Target, a DUF3969 family protein from Pseudomonadota: MTRLNYSISDKQTSKFISLLTLGVLTALDKNLISIDEAEGFVFKPYLAKFLEQIDSDEKLIEIINLGCELEDVECLIPEQLQASIEELIQKTITVISQNEDFDRLIDKEINIVDD

Starting nanobody, numbered sequentially along its chain: QVQLVESGGGLVQAGGSLRLSCAASGFRSFVLKVAWFRRAPGKEREFVAYIYGSGGSTEYTDSVKGRFTISRDHAKNTVSLQMNSLRPEDTAVYYCAKSIGFPTVPKIYWGQGTRVTVSA

All structures and effects on binding described here are computed predictions, not laboratory measurements.

## Mutant 1: two serines

With p.Ser29Asn and p.Ser54Tyr, the modelled complex seems more tightly bound. In CDR2, Ser54 hydrogen-bonds to the backbone of target Pro45 and Lys49. Tyr54 instead lies against target Pro45, Ala48, Lys49 and Cys68, probably burying more surface, and makes a backbone hydrogen bond to Asn65. In CDR1, Asn29 trades a side-chain bond to target Asp72 for one to the Cys68 backbone, while binder Leu32 settles onto target Asn65 and Glu69. Both mutations enter the running best.

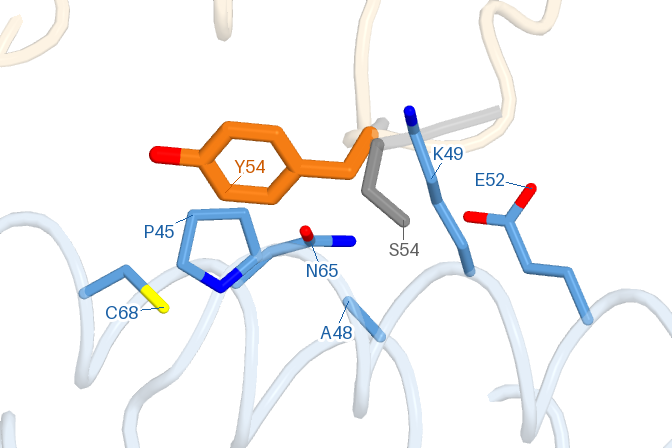
Mutation p.Ser54Tyr, with the old side chain gray, the new one orange, and target residues including Pro45, Ala48, Lys49 and Cys68 blue. These views use one predicted model apiece and draw its polar contacts as dashes; the text counts only contacts that most of the models share.

## Mutant 2: positions 29 and 55

Note on p.Asn29Arg with p.Gly55Gln: predicted binding drops sharply. In the running best, Asn29 bonds to target Cys68 and Asp72, and the Gly55 backbone to target Glu52. Longer side chains may not fit there, but the mutant has no reliable pose to check.

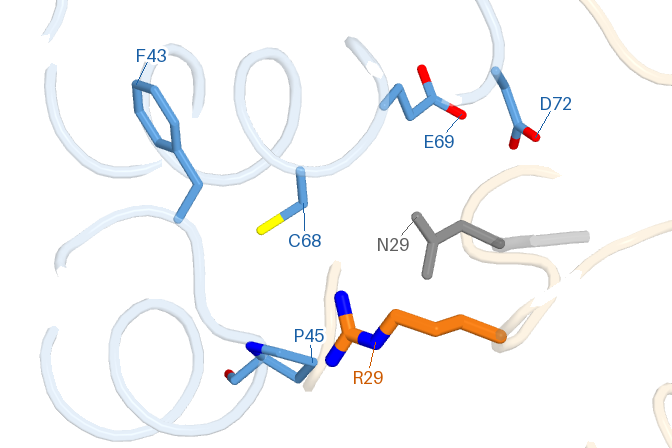
Mutation p.Asn29Arg, overlaid on the earlier pose, near target Cys68, Glu69 and Asp72.

## Mutant 3: CDR1 and CDR3

Against the running best, the variant with p.Arg28His, p.Lys33His, p.Phe102Gln and p.Lys107Tyr wins on predicted affinity. His28 replaces a salt bridge to target Glu71 with hydrogen bonds to Glu71 and Asp72. His33 likewise gives up a salt bridge to target Glu69, hydrogen-bonding to Glu62 and Glu69 while resting on Asn65 and Leu66. Histidine may suit this acidic surface because its ring can both bond and pack.

Gln102 leaves the phenylalanine's site by target Leu66 and Leu88 for Ala83 and a backbone bond to Ser84, and binder Pro103 now meets target Leu66 and Glu87. Tyr107 keeps the contact with target Ile77. All four carry forward, their separate contributions unknown.

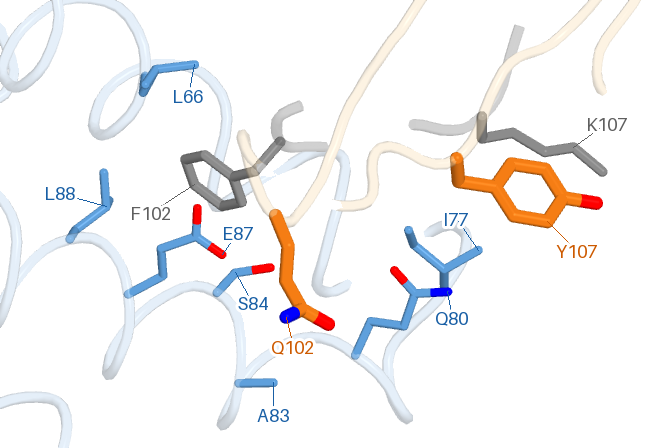
Mutations p.Phe102Gln and p.Lys107Tyr with target Leu66, Ile77, Ala83 and Ser84.

## Mutant 4: positions 32 and 109

With p.Leu32Gln and p.Tyr109Arg, the complex is predicted to be much more loosely bound, and no dependable pose emerges. Leu32 normally rests on target Asn65 and Glu69, while Tyr109 grazes target Leu76 and Ile77. Added polarity may hurt either site.

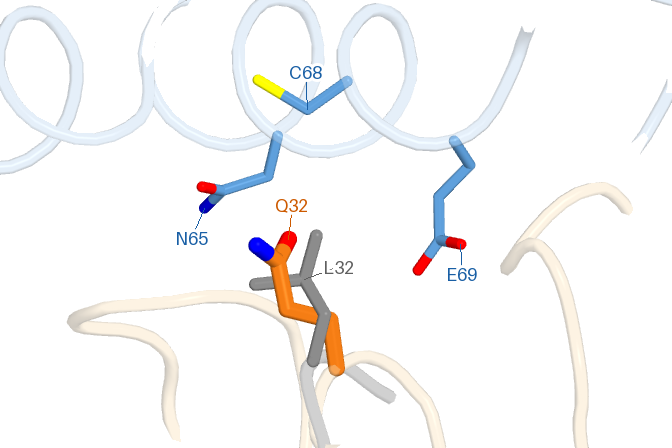
Mutation p.Leu32Gln beside target Asn65, Cys68 and Glu69.

## Mutant 5: all three loops

Note on p.Leu32Asn, p.Gly53Pro, p.Lys98His and p.Gly101Tyr: computed binding falls steeply. The nanobody cannot be placed with confidence. Possible causes include losing the Lys98 salt bridge to target Glu69, losing Leu32 packing, and restricting two flexible glycine positions.

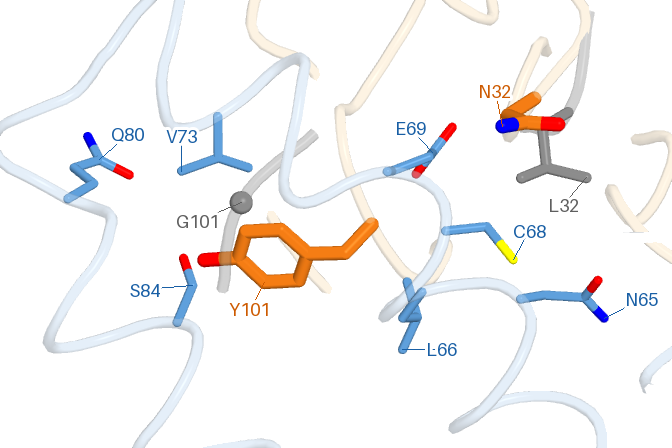
Mutations p.Gly101Tyr and p.Leu32Asn, overlaid on the earlier pose, near target Asn65, Glu69, Val73 and Ser84.

## Mutant 6: CDR2 and CDR3

Against the running best, the variant with p.Gly53Lys, p.Gly55Lys, p.Thr104Ala and p.Tyr107Phe loses heavily on predicted affinity. Its pose is uncertain. Alanine lacks the hydroxyl through which Thr104 bonds to target Glu87, and two lysines may crowd CDR2.

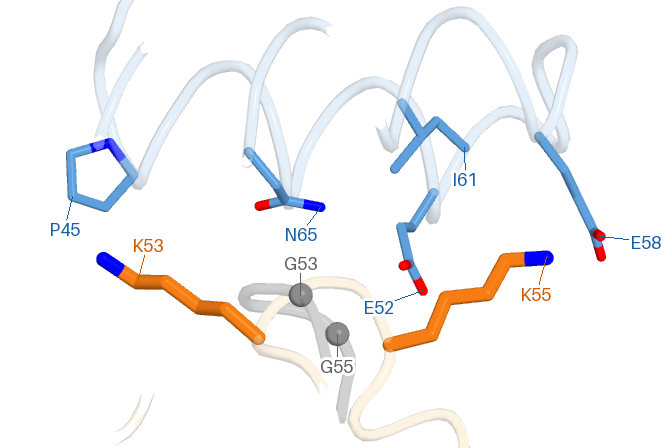
Mutations p.Gly55Lys and p.Gly53Lys, overlaid on the earlier pose, near target Glu52, Glu58 and Asn65.

## Mutant 7: three acids and a threonine

With p.Asn29Glu, p.Leu32Asp, p.Tyr54Thr and p.Tyr107Asp, the modelled complex seems far looser. The nanobody docks differently, with Thr54 on target Asn65 and Glu69. None of the new carboxylates finds a stable partner, plausibly because the acidic target repels them.

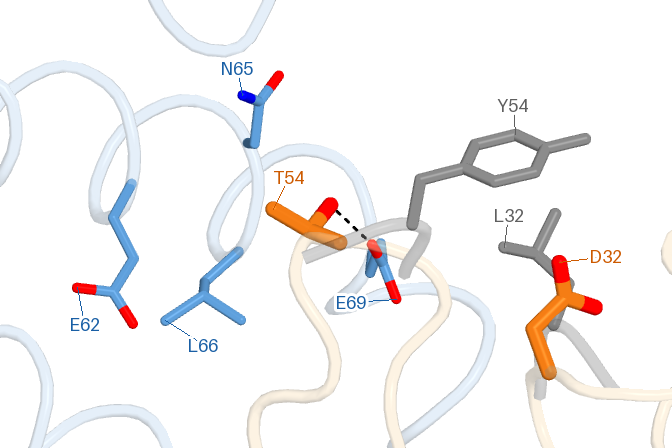
Mutations p.Tyr54Thr and p.Leu32Asp near target Asn65 and Glu69, with the old binder overlaid on the new pose.

## Mutant 8: position 55

Note on p.Gly55Arg: predicted binding goes far down. Where glycine only brushes target Glu52, arginine packs against it and forms a salt bridge with Glu58. However, binder Tyr54 loses target Ala48 and Cys68, suggesting that the new charge pair cannot repay disturbed aromatic packing.

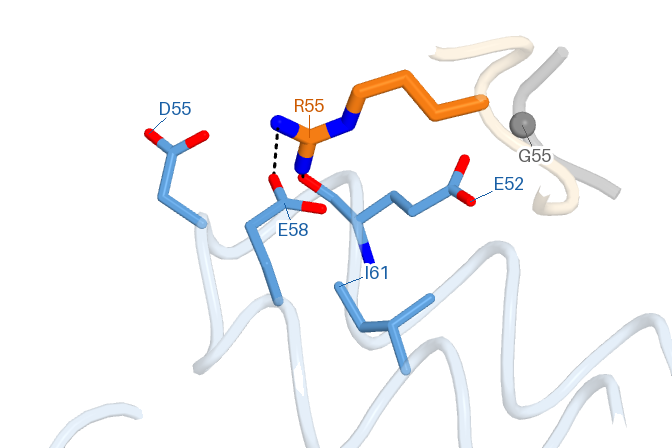
Mutation p.Gly55Arg with target Glu52, Asp55, Glu58 and Ile61.

## Mutant 9: two reversions

Against the running best, the p.Tyr54Ser and p.Gln102Phe variant loses badly on computed affinity and has no trustworthy pose. Removing the ring from the patch around target Pro45 may contribute. The starting design docks with both residues, so context probably matters too.

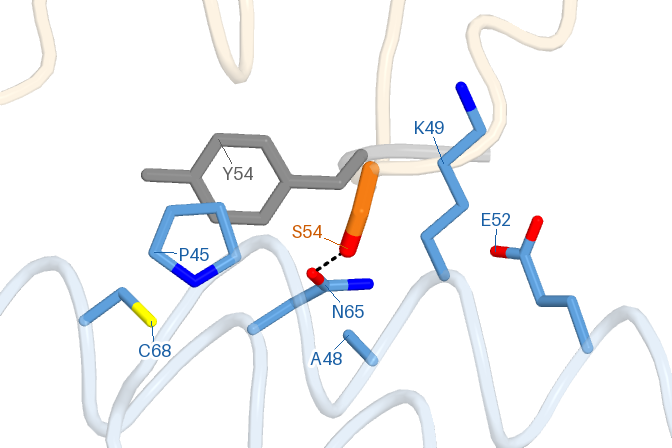
Mutation p.Tyr54Ser beside target Pro45, Ala48, Lys49 and Cys68.

## Mutant 10: two leucines

With p.Phe27Leu and p.Val105Leu, the complex is expected to be much more loosely bound. Phe27 lies on target Asp72 and Leu76, whereas Val105 hardly reaches target Gln80. Leucine may substitute poorly for the flat ring, though no convincing pose confirms this.

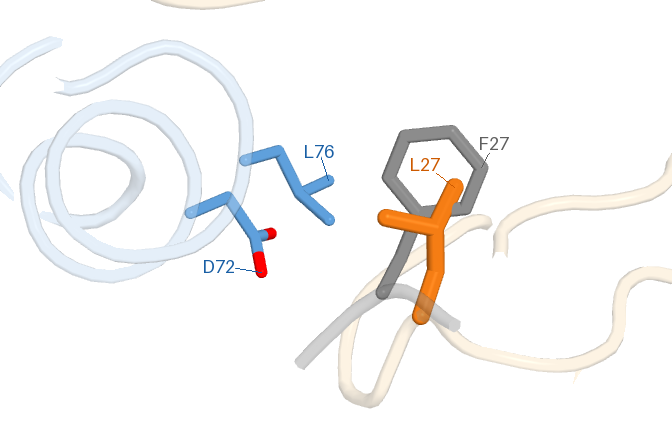
Mutation p.Phe27Leu, overlaid on the earlier pose, near target Asp72 and Leu76.

## Mutant 11: four ring side chains

Note on p.His28Arg, p.His33Arg, p.Tyr54Gly and p.Tyr107Leu: modelled binding drops greatly. The arginines form salt bridges with target Glu71 and Glu69, and Leu107 still touches target Ile77. But the bond to target Glu62 and all Tyr54 packing disappear, and binder Ile100 leaves target Asp72 and Val73. Charge pairing apparently cannot compensate.

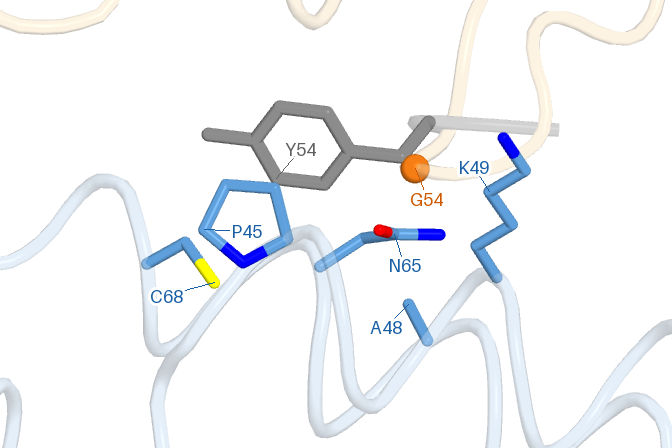
Mutation p.Tyr54Gly with target Pro45, Ala48, Lys49 and Cys68.

## Mutant 12: positions 26 and 109

Against the running best, the p.Gly26Asp and p.Tyr109Lys variant loses by a wide margin on predicted affinity. Both original residues only skim target Leu76. Charges may be unwelcome beside that hydrophobic residue, but without a credible pose the cause stays open.

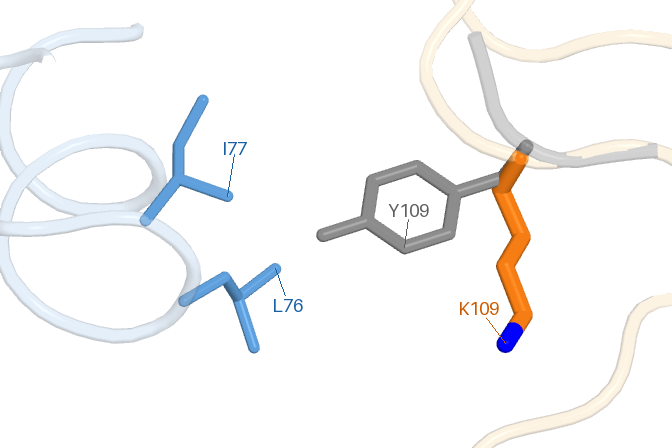
Mutation p.Tyr109Lys, overlaid on the earlier pose, near target Leu76 and Ile77.

## Mutant 13: two phenylalanines

With p.Leu32Phe and p.Tyr109Phe, the modelled complex seems more loosely bound. Phe109 gains packing on target Leu76, and Phe32 exchanges target Asn65 for Pro45. Binder Tyr54 loses target Ala48 and Cys68, perhaps because Phe32 competes for its space.

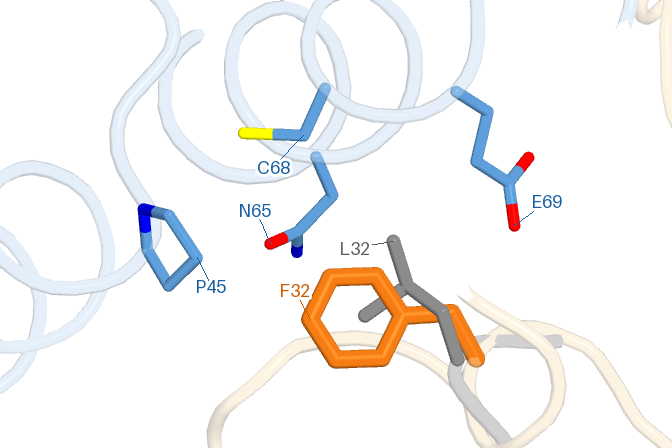
Mutation p.Leu32Phe beside target Pro45, Asn65, Cys68 and Glu69.

## Mutant 14: positions 54 and 103

Note on p.Tyr54Phe with p.Pro103Arg: predicted binding falls sharply. Phe54 keeps the tyrosine's contacts, whereas Arg103 gives up proline's packing on target Leu66, Glu87 and Lys91. Hydrogen bonds from His33 to target Glu62 and from Gln102 to target Ser84 also vanish. This points toward position 103, although neither mutation is tested alone.

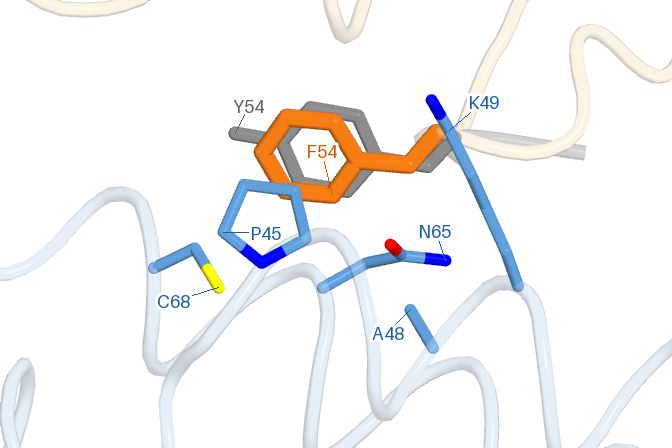
Mutation p.Tyr54Phe with target Pro45, Ala48, Lys49 and Cys68.

## Mutant 15: positions 33 and 55

Against the running best, the p.His33Arg and p.Gly55Tyr variant loses on computed affinity. Arg33 forms a salt bridge with target Glu69 but drops Glu62 and Asn65, and Tyr55 adds little contact. Binder Ile100 again leaves target Asp72 and Val73, hinting that the longer arginine unsettles CDR3.

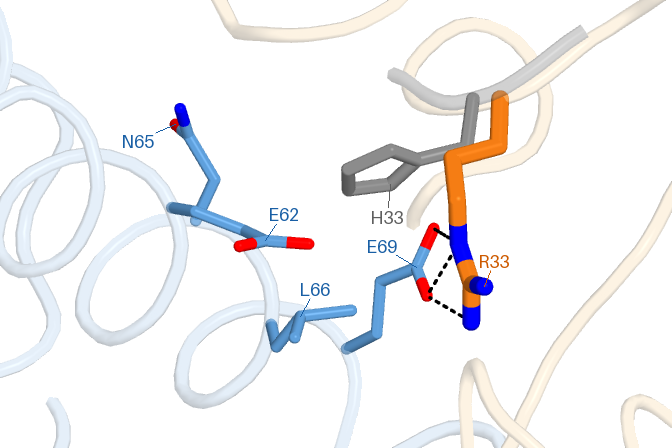
Mutation p.His33Arg among target Glu62, Asn65, Leu66 and Glu69.

## Mutant 16: position 32

With p.Leu32Lys, the complex is predicted to be far looser, with no well-defined pose. Lysine might seem a natural partner for target Glu69, but this single mutation suggests that the site needs leucine's compact, nonpolar packing against target Asn65 and Glu69.

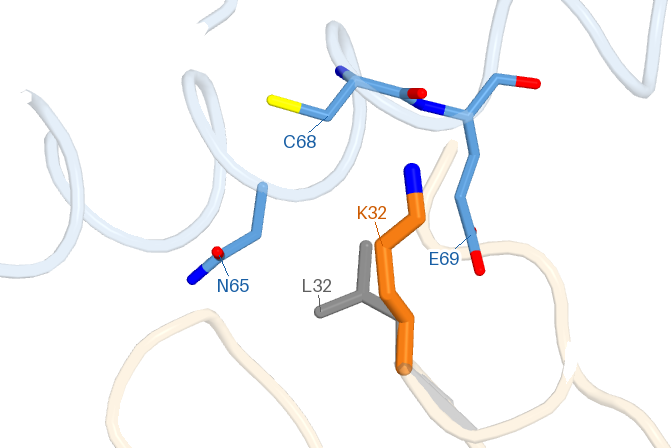
Mutation p.Leu32Lys, overlaid on the earlier pose, near target Asn65, Cys68 and Glu69.

## Mutant 17: positions 54 and 99

Note on p.Tyr54Asn with p.Ser99Thr: predicted binding goes down. Asn54 keeps target Pro45, Ala48 and Lys49 and adds a hydrogen bond to Asn65, but misses Cys68. Thr99, like serine, scarcely meets target Glu69, and binder His33 loses its bond to target Glu62. These losses seem to outweigh the new bond.

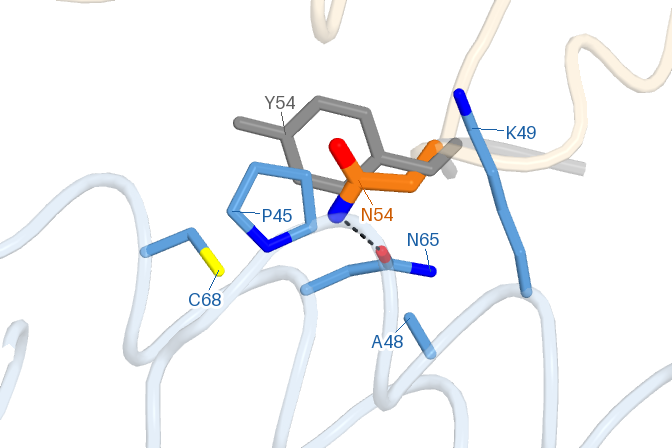
Mutation p.Tyr54Asn beside target Pro45, Lys49, Asn65 and Cys68.

## Mutant 18: four CDR2 positions

Against the running best, the variant with p.Tyr52Pro, p.Tyr54Phe, p.Gly55Leu and p.Ser57Thr loses heavily on modelled affinity and cannot be docked reliably. Phe54 preserves its contacts in mutant 14 and the other positions touch the target only lightly, so a distorted loop is a plausible cause.

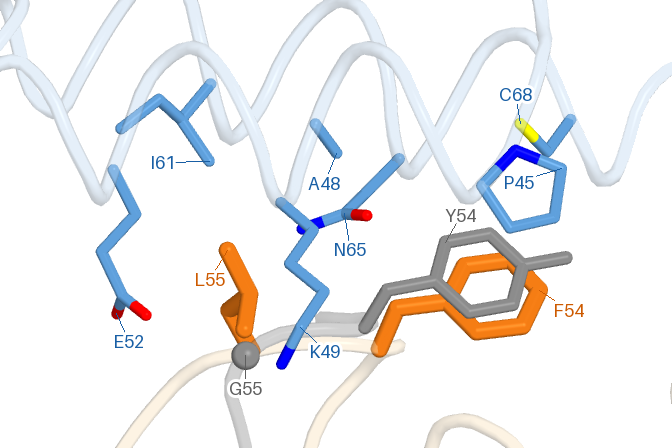
Mutations p.Tyr54Phe and p.Gly55Leu with target Pro45, Lys49, Glu52 and Asn65.

## Mutant 19: position 99

With p.Ser99Leu, the modelled complex seems more tightly bound, and the mutation is kept. The contacts do not explain why: leucine, like serine, only grazes target Glu69, and binder Ile100 loses its contact with target Leu76.

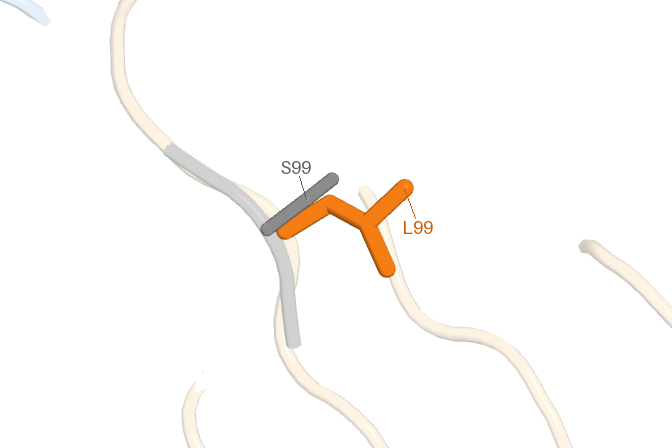
Mutation p.Ser99Leu, with no target residue near enough to draw.

## Final design and target preferences

Mutant 19 is the best overall, with far stronger predicted binding than the start and an interface modelled with moderate confidence. It carries p.Arg28His, p.Ser29Asn, p.Lys33His, p.Ser54Tyr, p.Ser99Leu, p.Phe102Gln and p.Lys107Tyr.

Final sequence: QVQLVESGGGLVQAGGSLRLSCAASGFHNFVLHVAWFRRAPGKEREFVAYIYGYGGSTEYTDSVKGRFTISRDHAKNTVSLQMNSLRPEDTAVYYCAKLIGQPTVPYIYWGQGTRVTVSA

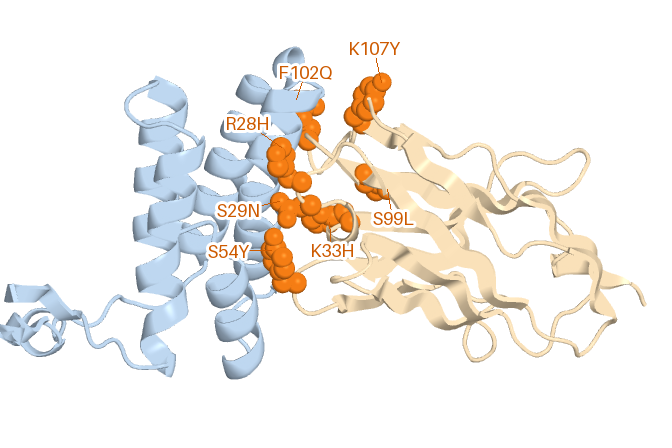
The final complex, with the target pale blue, the binder pale orange, and side chains that differ from the start as orange spheres.

On this acidic, helical surface, the predictions favor close packing combined with compact hydrogen-bonding side chains. Binder His28, Asn29 and His33 bond along the target stretch from Glu62 to Asp72, while Lys98 supplies a salt bridge to target Glu69. Favored packing comes from a ring at binder position 54 over target Pro45, Ala48, Lys49 and Cys68, from leucine at 32, and from Phe27 on target Asp72 and Leu76.

In CDR3, the predictions favor Ile100 against target Val73, Pro103 against target Leu66, Tyr107 against target Ile77, and polar Gln102 and Thr104 by target Ser84 and Glu87. Leu99 is the only gain isolated by a single mutation.

The predictions disfavor lysine at binder position 32 and arginine at 55. With less certainty, since those mutations come in groups, they also disfavor other replacements of Leu32 or Gly55, added acidic residues, small side chains at 54, and arginine at 33 or 103. A new salt bridge appears to be a poor trade when it costs existing packing.